Mutating a nanobody against a helix-turn-helix transcriptional regulator

The target is a helix-turn-helix transcriptional regulator from an Actinomycetes bacterium.

Target sequence: MVQYSTTVDRAFAALADPTRRAVLERLGSGSATISELAEPFGMSLTGMKKHIRLLEEARLVTTEKVGRVRRCMLAPYAFKGISTWLQRLDRFAHVVEQTKGDR

Starting nanobody, numbered sequentially along the chain: QVQLQESGGGLVQAGGSLRLSCAASRSISGVLKNNWYRQPPGMQRELVATIGIFGSTKYADSVKGRFTISRDRARNTVYLQMNSLKPEDTGVYYCNAVVYNDDTGATYQYWGQGTQVTVSS

Nothing here is measured: the structures and the effects on binding are all computed predictions.

Step 1 is Ile53Arg, in CDR2. The variant is predicted to bind less strongly than the incumbent, which for now is the starting nanobody. The binder's Ile53 rests against Glu25 and Leu86 of the target, while the arginine version has no reliable docked position. A positive charge might look attractive near a glutamate, but this spot also faces a leucine and probably suits a compact hydrocarbon better. Ile53 stays.

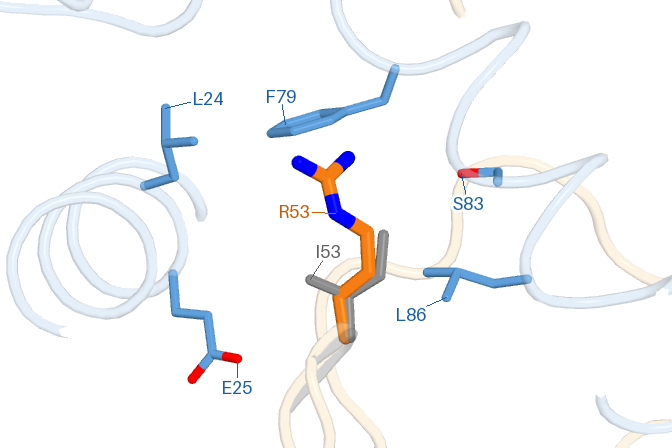
Ile53Arg overlaid on the earlier pose near target Glu25, Phe79 and Leu86, with the old side chain gray, the new one orange and target residues blue. Only one of the repeated predictions is pictured each time, with dashes for its possible hydrogen bonds; the discussion ignores those that don't recur across predictions.

Step 2 puts Phe54Leu into CDR2, and predicted binding shifts unfavorably. The binder's Phe54 sits among the target's Leu15, Arg21, Leu24, Glu25, Ile82 and Leu86, and its backbone hydrogen bonds to Glu25. With leucine, the complex cannot be placed with confidence. Leucine is still hydrophobic, so the likely problem is that it lacks the reach and flat face to fill this pocket. Phe54 is kept.

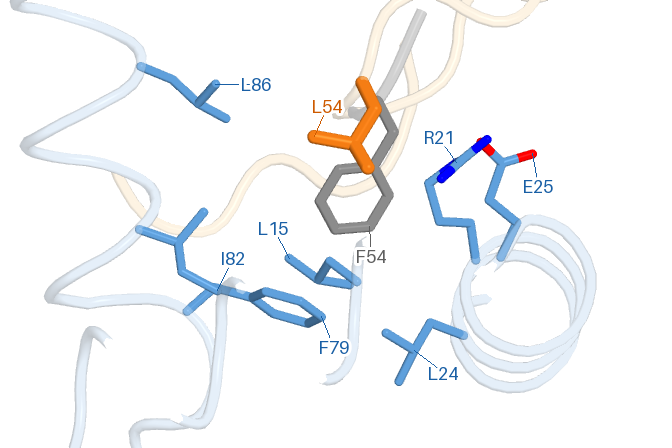
Phe54Leu among target Leu15, Arg21, Leu24, Glu25, Ile82 and Leu86.

Step 3 is Gly52Asn, also in CDR2. With this mutation the complex is expected to be less stable. Gly52 only grazes the target's Glu25, and the asparagine variant finds no dependable binding mode. There may be too little room for an amide here, though the contacts cannot confirm that. The mutation is dropped.

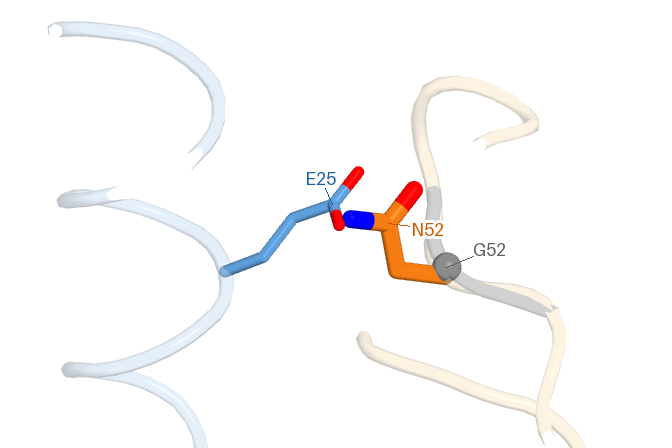
Gly52Asn overlaid on the earlier pose beside target Glu25.

Step 4 combines Ser27Asn in CDR1 with Asp102Gly and Asp103Tyr in CDR3. This binder is predicted to perform like the incumbent. Asn27 turns a glancing contact with the target's Gln87 into a hydrogen bond, Tyr103 settles against target Tyr77, and the binder's Tyr100 gains a hydrogen bond to the backbone of target Leu74. Meanwhile, Gly102 gives up the aspartate's hydrogen bonds to the target backbone at Tyr77, Ala78 and Lys80. Gains and losses may cancel, but their separate effects are unknown. None of these mutations is carried forward.

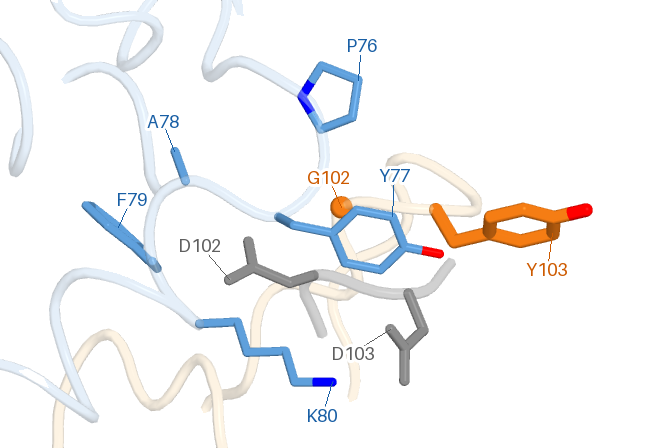
Asp102Gly and Asp103Tyr beside the target stretch from Pro76 to Lys80.

Step 5 is Asp102Leu alone. In the prediction, this variant seems to bind more weakly than the incumbent. Asp102 meets the target where a loop runs into a helix, and with leucine there is no trustworthy pose. Exposed backbone NH groups at the start of a helix are natural partners for a carboxylate. Leucine may cover them without satisfying them, a penalty that the glycine in step 4 would avoid. Asp102 remains.

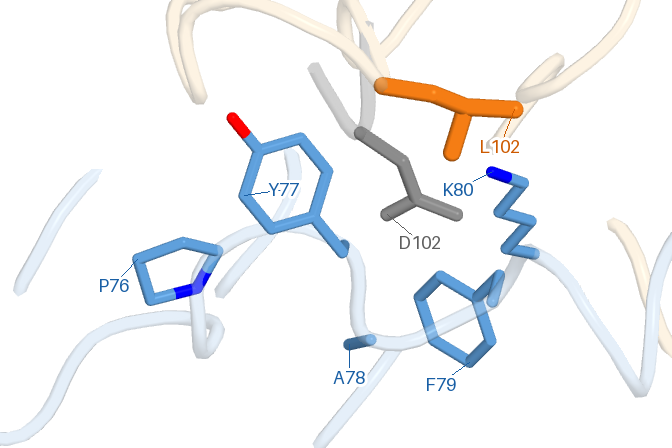
Asp102Leu near target Tyr77, Ala78, Phe79 and Lys80.

Step 6 places Asp102Phe in the incumbent, which moves modelled binding in the unfavorable direction. The aspartate's hydrogen bonds and its packing on target Tyr77 and Lys80 again give way to an uncertain pose. Although the target has aromatic residues nearby, bulky nonpolar groups appear to be a poor match for this patch of backbone. The incumbent is unchanged.

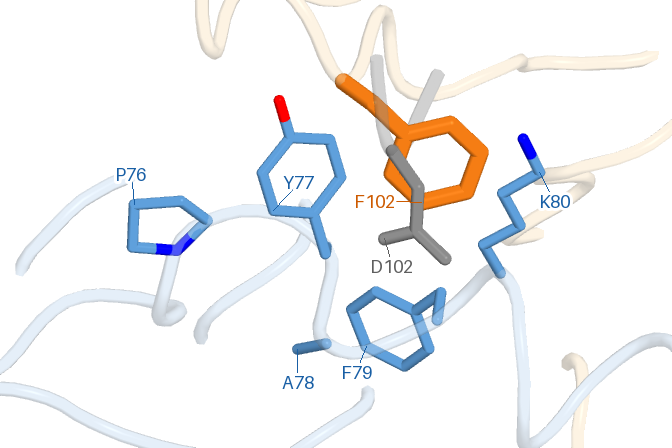
Asp102Phe with target residues Pro76 through Lys80.

Step 7 is Lys33Arg, in CDR1, and the complex should be about as stable as before, according to the prediction. Lysine and arginine both hydrogen bond to the target's Ser29. One long, positively charged donor replaces another and appears to do the same job, so Lys33 stays.

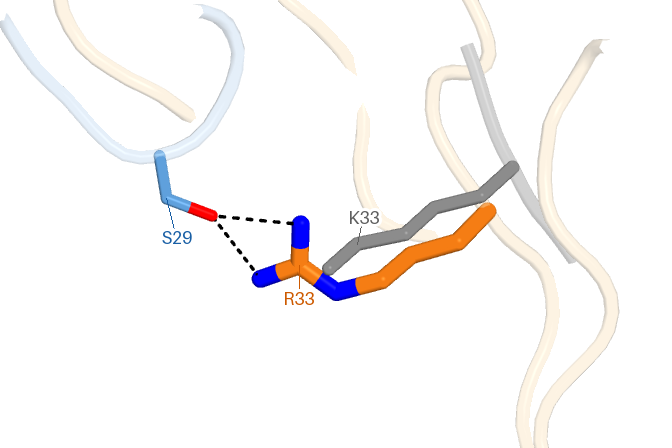
Lys33Arg beside target Ser29.

Step 8 brings together Leu32Trp in CDR1, Phe54Leu in CDR2 and Asp103Phe in CDR3. The binder bearing them is predicted to underperform the incumbent. Beforehand, Leu32 lies against the target's Gly28 and Phe79, Phe54 fills its pocket, and Asp103 just brushes target Tyr77. Afterward, no convincing complex emerges. Phe54Leu is unfavorable on its own and could account for this, so we learn little about the other mutations. The set is discarded.

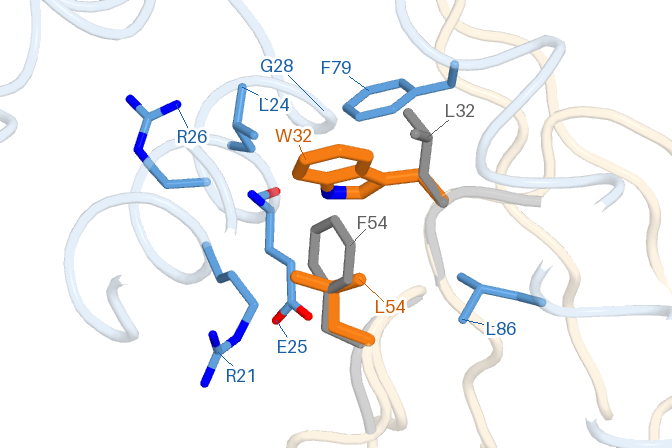
Phe54Leu and Leu32Trp overlaid on the earlier pose near target Arg21, Leu24, Glu25, Gly28, Phe79 and Leu86.

Step 9 is Gly52Ala. This variant appears to bind more strongly than the incumbent in the prediction. The added methyl packs against the target's Glu25, which glycine hardly reaches. The binder's Ile53 loses its own contact with Glu25, and Asp102 gains a main-chain hydrogen bond with target Tyr77. Taken with the asparagine result, this suggests a small gap that takes a methyl but not a larger polar group. Alanine may also steady the loop by limiting backbone freedom. The Ala52 design becomes the incumbent.

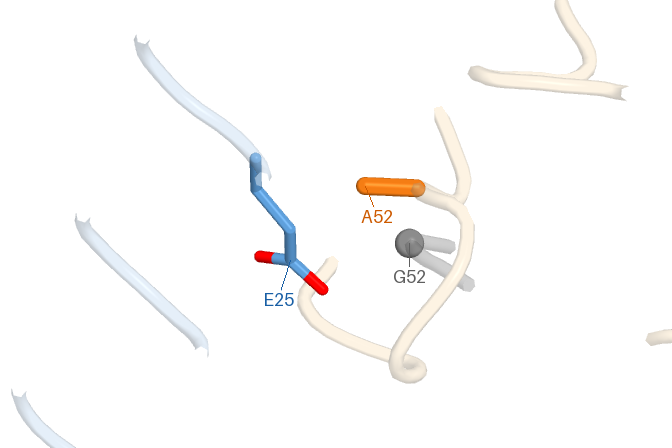
Gly52Ala next to target Glu25.

Step 10 introduces Tyr100Phe in CDR3, leaving predicted binding about where it was. In the current incumbent, Tyr100 packs against the target's Leu74 and Phe79 and no longer shows the hydrogen bond to the backbone of target Ala75 seen in the starting complex. Phenylalanine keeps the packing and extends it to Ala75 and Pro76. The ring seems to be the useful part, with the hydroxyl dispensable. Tyr100 stays.

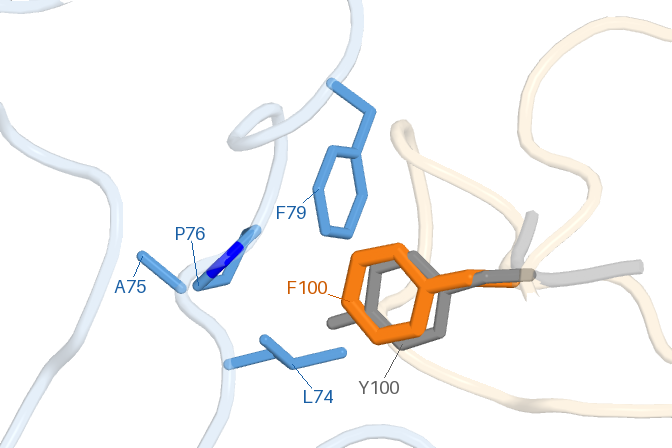
Tyr100Phe against target Leu74, Ala75, Pro76 and Phe79.

Step 11 is Gly30Thr, in CDR1. The modelled complex is roughly as stable as before. Glycine's backbone hydrogen bond to the target's Ser83 is exchanged for threonine packing on target Phe79. The binder's Asp103 gains a salt bridge to target Lys80, but its framework residues Arg73 and Ala74 lose packing on target Leu86 and Arg91, respectively. It looks like an even trade, and the mutation is not adopted.

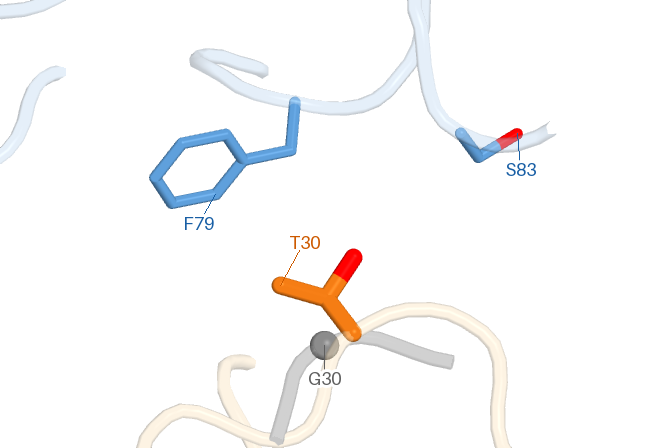
Gly30Thr near target Phe79 and Ser83.

Step 12 is Asp103Trp, and the binder carrying it is predicted to fall short of the incumbent. Asp103 now lies against the target's Tyr77, whereas the tryptophan variant has no well-defined pose. Tyrosine is tolerated here alongside the other mutations of step 4, so aromatic rings are not ruled out. The larger indole may fit poorly, but the contacts do not settle it. Asp103 is kept.

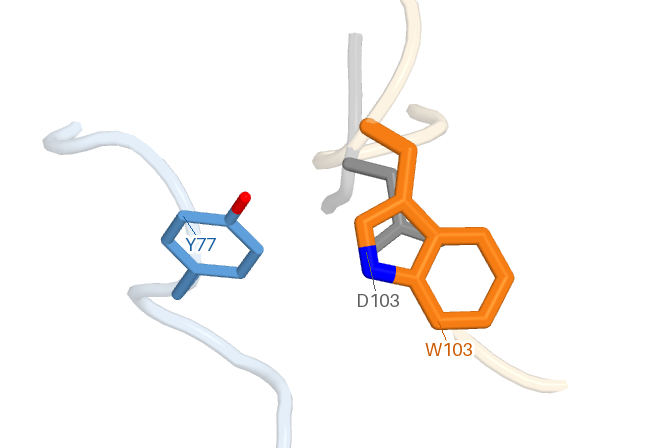
Asp103Trp overlaid on the earlier pose beside target Tyr77.

Step 13 is Phe54Tyr. Predicted binding seems about as strong as the incumbent's, but the nanobody docks differently. Tyr54 is out of the phenylalanine's pocket, lying instead against the target's Ala22, Arg26, Leu37, Pro40 and Phe41 and hydrogen bonding to the backbone of Leu37. A similar outcome therefore does not show that the original pocket accepts tyrosine. The hydroxyl may be awkward to bury there. Phe54 stays.

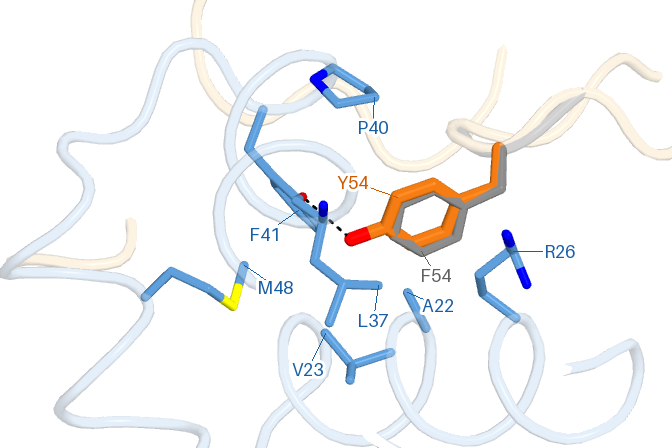
Phe54Tyr with the old binder overlaid on the new pose, near target Ala22, Arg26, Leu37, Pro40 and Phe41.

Step 14 puts Phe54Arg into the incumbent, and predicted binding shifts sharply for the worse. The ring's packing gives way to a complex with no credible pose. If arginine took the ring's place, it would bury a charge among the target's leucines and near the like-charged Arg21, which plausibly explains the size of the loss. Phe54 is retained.

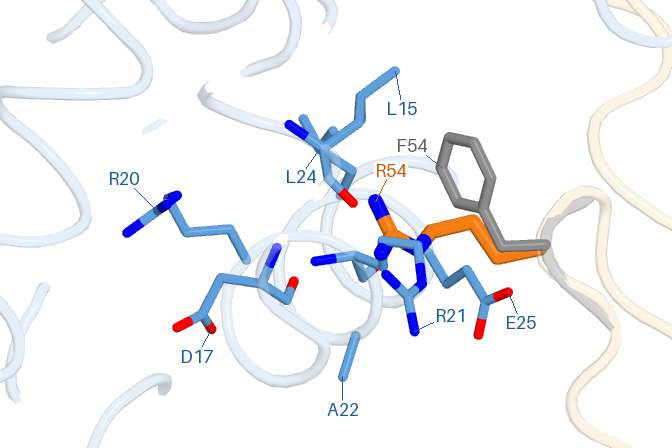
Phe54Arg overlaid on the earlier pose near target Leu15, Arg21, Leu24 and Glu25.

Step 15 combines Lys33Arg, Tyr100Phe and Asp102Glu. With these mutations, the complex is expected to be more stable. Lys33 only skims the target's Ser29 in the incumbent, while Arg33 hydrogen bonds to the backbone of target Gly28. Phe100 packs on target Leu74 and Ala75, losing Phe79. Glu102 preserves the aspartate's hydrogen bonds to the target backbone at Ala78, Phe79 and Lys80 and adds another to the backbone of Tyr77, though it stops packing on Lys80. Elsewhere, the binder's Ile53 regains target Glu25, and Gly30 loses its bond to target Ser83.

It is tempting to credit the longer reach of glutamate, since the other mutations are each neutral in earlier steps. However, Asp102Glu is never tested alone, and the mutations may depend on one another. The gain belongs to the combination, which becomes the incumbent.

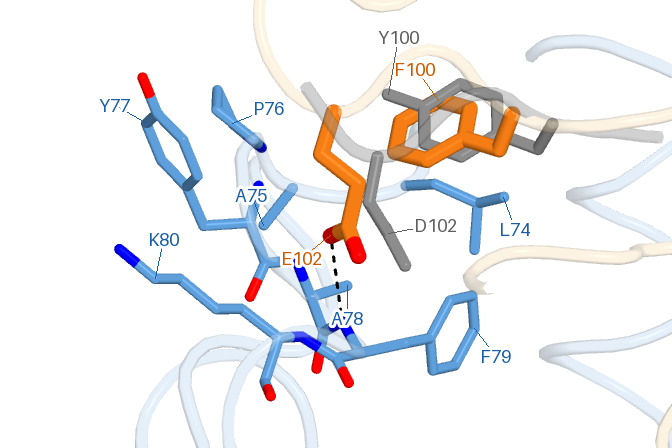
Asp102Glu and Tyr100Phe along the target stretch from Leu74 to Lys80.

Step 16 is Ile53Leu, and this binder is predicted to do less well than the incumbent. Isoleucine now touches the target's Glu25, Phe79 and Leu86, while leucine keeps only Phe79. The two are isomers, so shape is the likely issue: branching close to the backbone may let isoleucine cover surface that leucine misses. Ile53 stays.

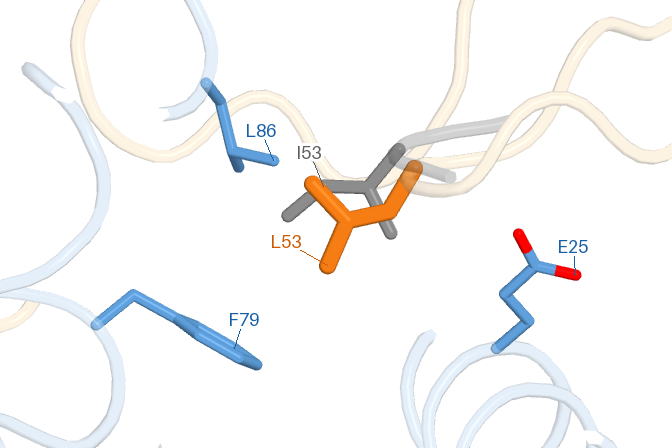
Ile53Leu near target Glu25, Phe79 and Leu86.

Step 17 is Ser56Phe, in CDR2. The variant looks far weaker than the incumbent in the prediction. Ser56 hydrogen bonds to the target's Glu25, and with phenylalanine the docking becomes unreliable. The ring cannot replace that bond and may also crowd the glutamate, around which this loop is arranged. Ser56 is kept.

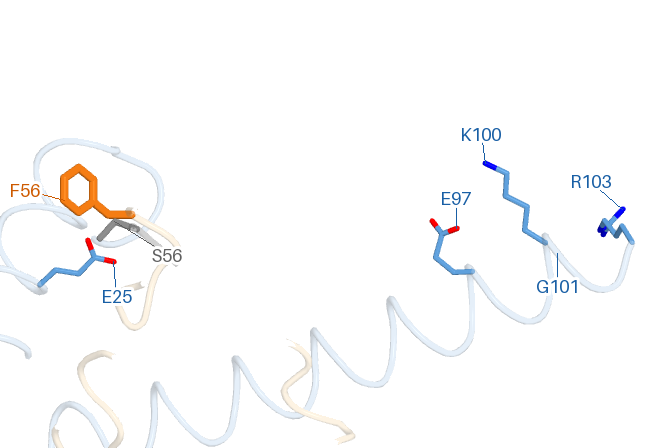
Ser56Phe with target Glu25, Glu97, Lys100, Gly101 and Arg103.

Step 18 returns to Gly30Thr, which in this incumbent shifts predicted binding favorably. Gly30 has no consistent target contact at this point, and threonine gives it packing on the target's Phe79. The binder's Phe54 and Phe100 also pick up Phe79, while Ile53 loses target Glu25, Phe100 loses target Ala75, and Asp103 stops packing on target Tyr77. In step 11 the same mutation costs a hydrogen bond to target Ser83. Here that bond is already gone, which may be why the new packing pays off. Thr30 is carried forward.

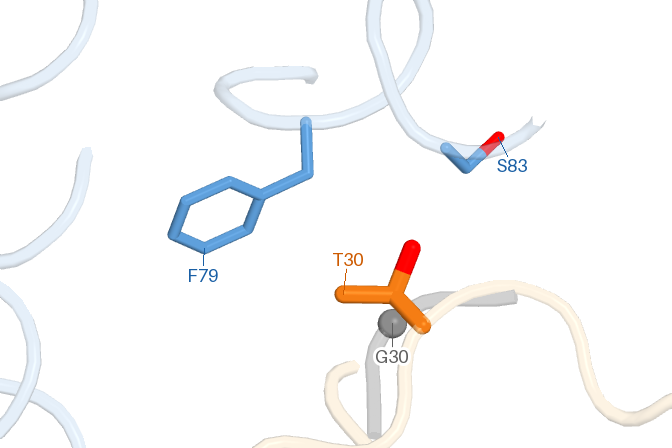
Gly30Thr with target Phe79 and Ser83.

That design is the overall best, carrying Gly30Thr, Lys33Arg, Gly52Ala, Tyr100Phe and Asp102Glu. It is predicted to bind far better than the starting nanobody, with moderate confidence in the modelled interface.

Final sequence: QVQLQESGGGLVQAGGSLRLSCAASRSISTVLRNNWYRQPPGMQRELVATIAIFGSTKYADSVKGRFTISRDRARNTVYLQMNSLKPEDTGVYYCNAVVFNEDTGATYQYWGQGTQVTVSS

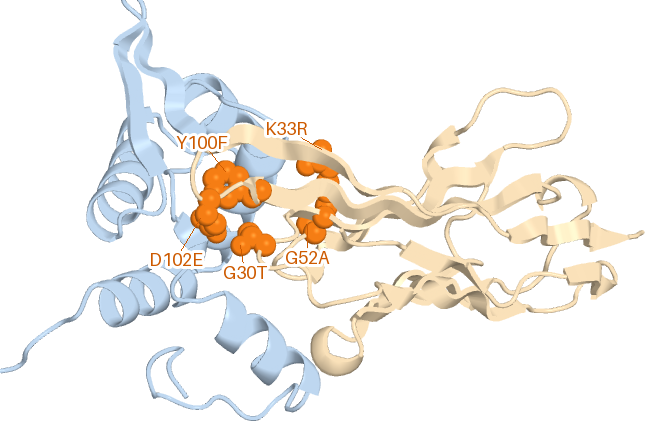
The whole final complex, with the target pale blue, the binder pale orange and the side chains that differ from the start as orange spheres.

The predictions favor a closely fitted CDR2: alanine at binder position 52 against target Glu25, isoleucine at 53 against target Phe79 and Leu86, phenylalanine at 54 in the pocket lined by target Leu15, Arg21, Leu24 and Leu86, and a small hydrogen bond donor, serine, at 56 for Glu25. They also favor surrounding the target's Phe79 with nonpolar surface, to which binder Thr30, Leu32 and Phe100 contribute, and an acidic side chain at binder position 102 facing the target backbone from Tyr77 to Lys80. In the final model, binder Arg33 hydrogen bonds to target Gly28 and Ser29, and framework Arg73 forms a salt bridge with target Asp90, although position 73 is never varied.

On the binder, the predictions argue against asparagine at 52, arginine or leucine at 53 and 54, phenylalanine at 56, large nonpolar groups at 102 and tryptophan at 103. Tyrosine at 54 calls for caution because it changes the modelled pose. Overall, they favor small adjustments that keep the Phe54 pocket filled and the target's exposed backbone paired with polar groups.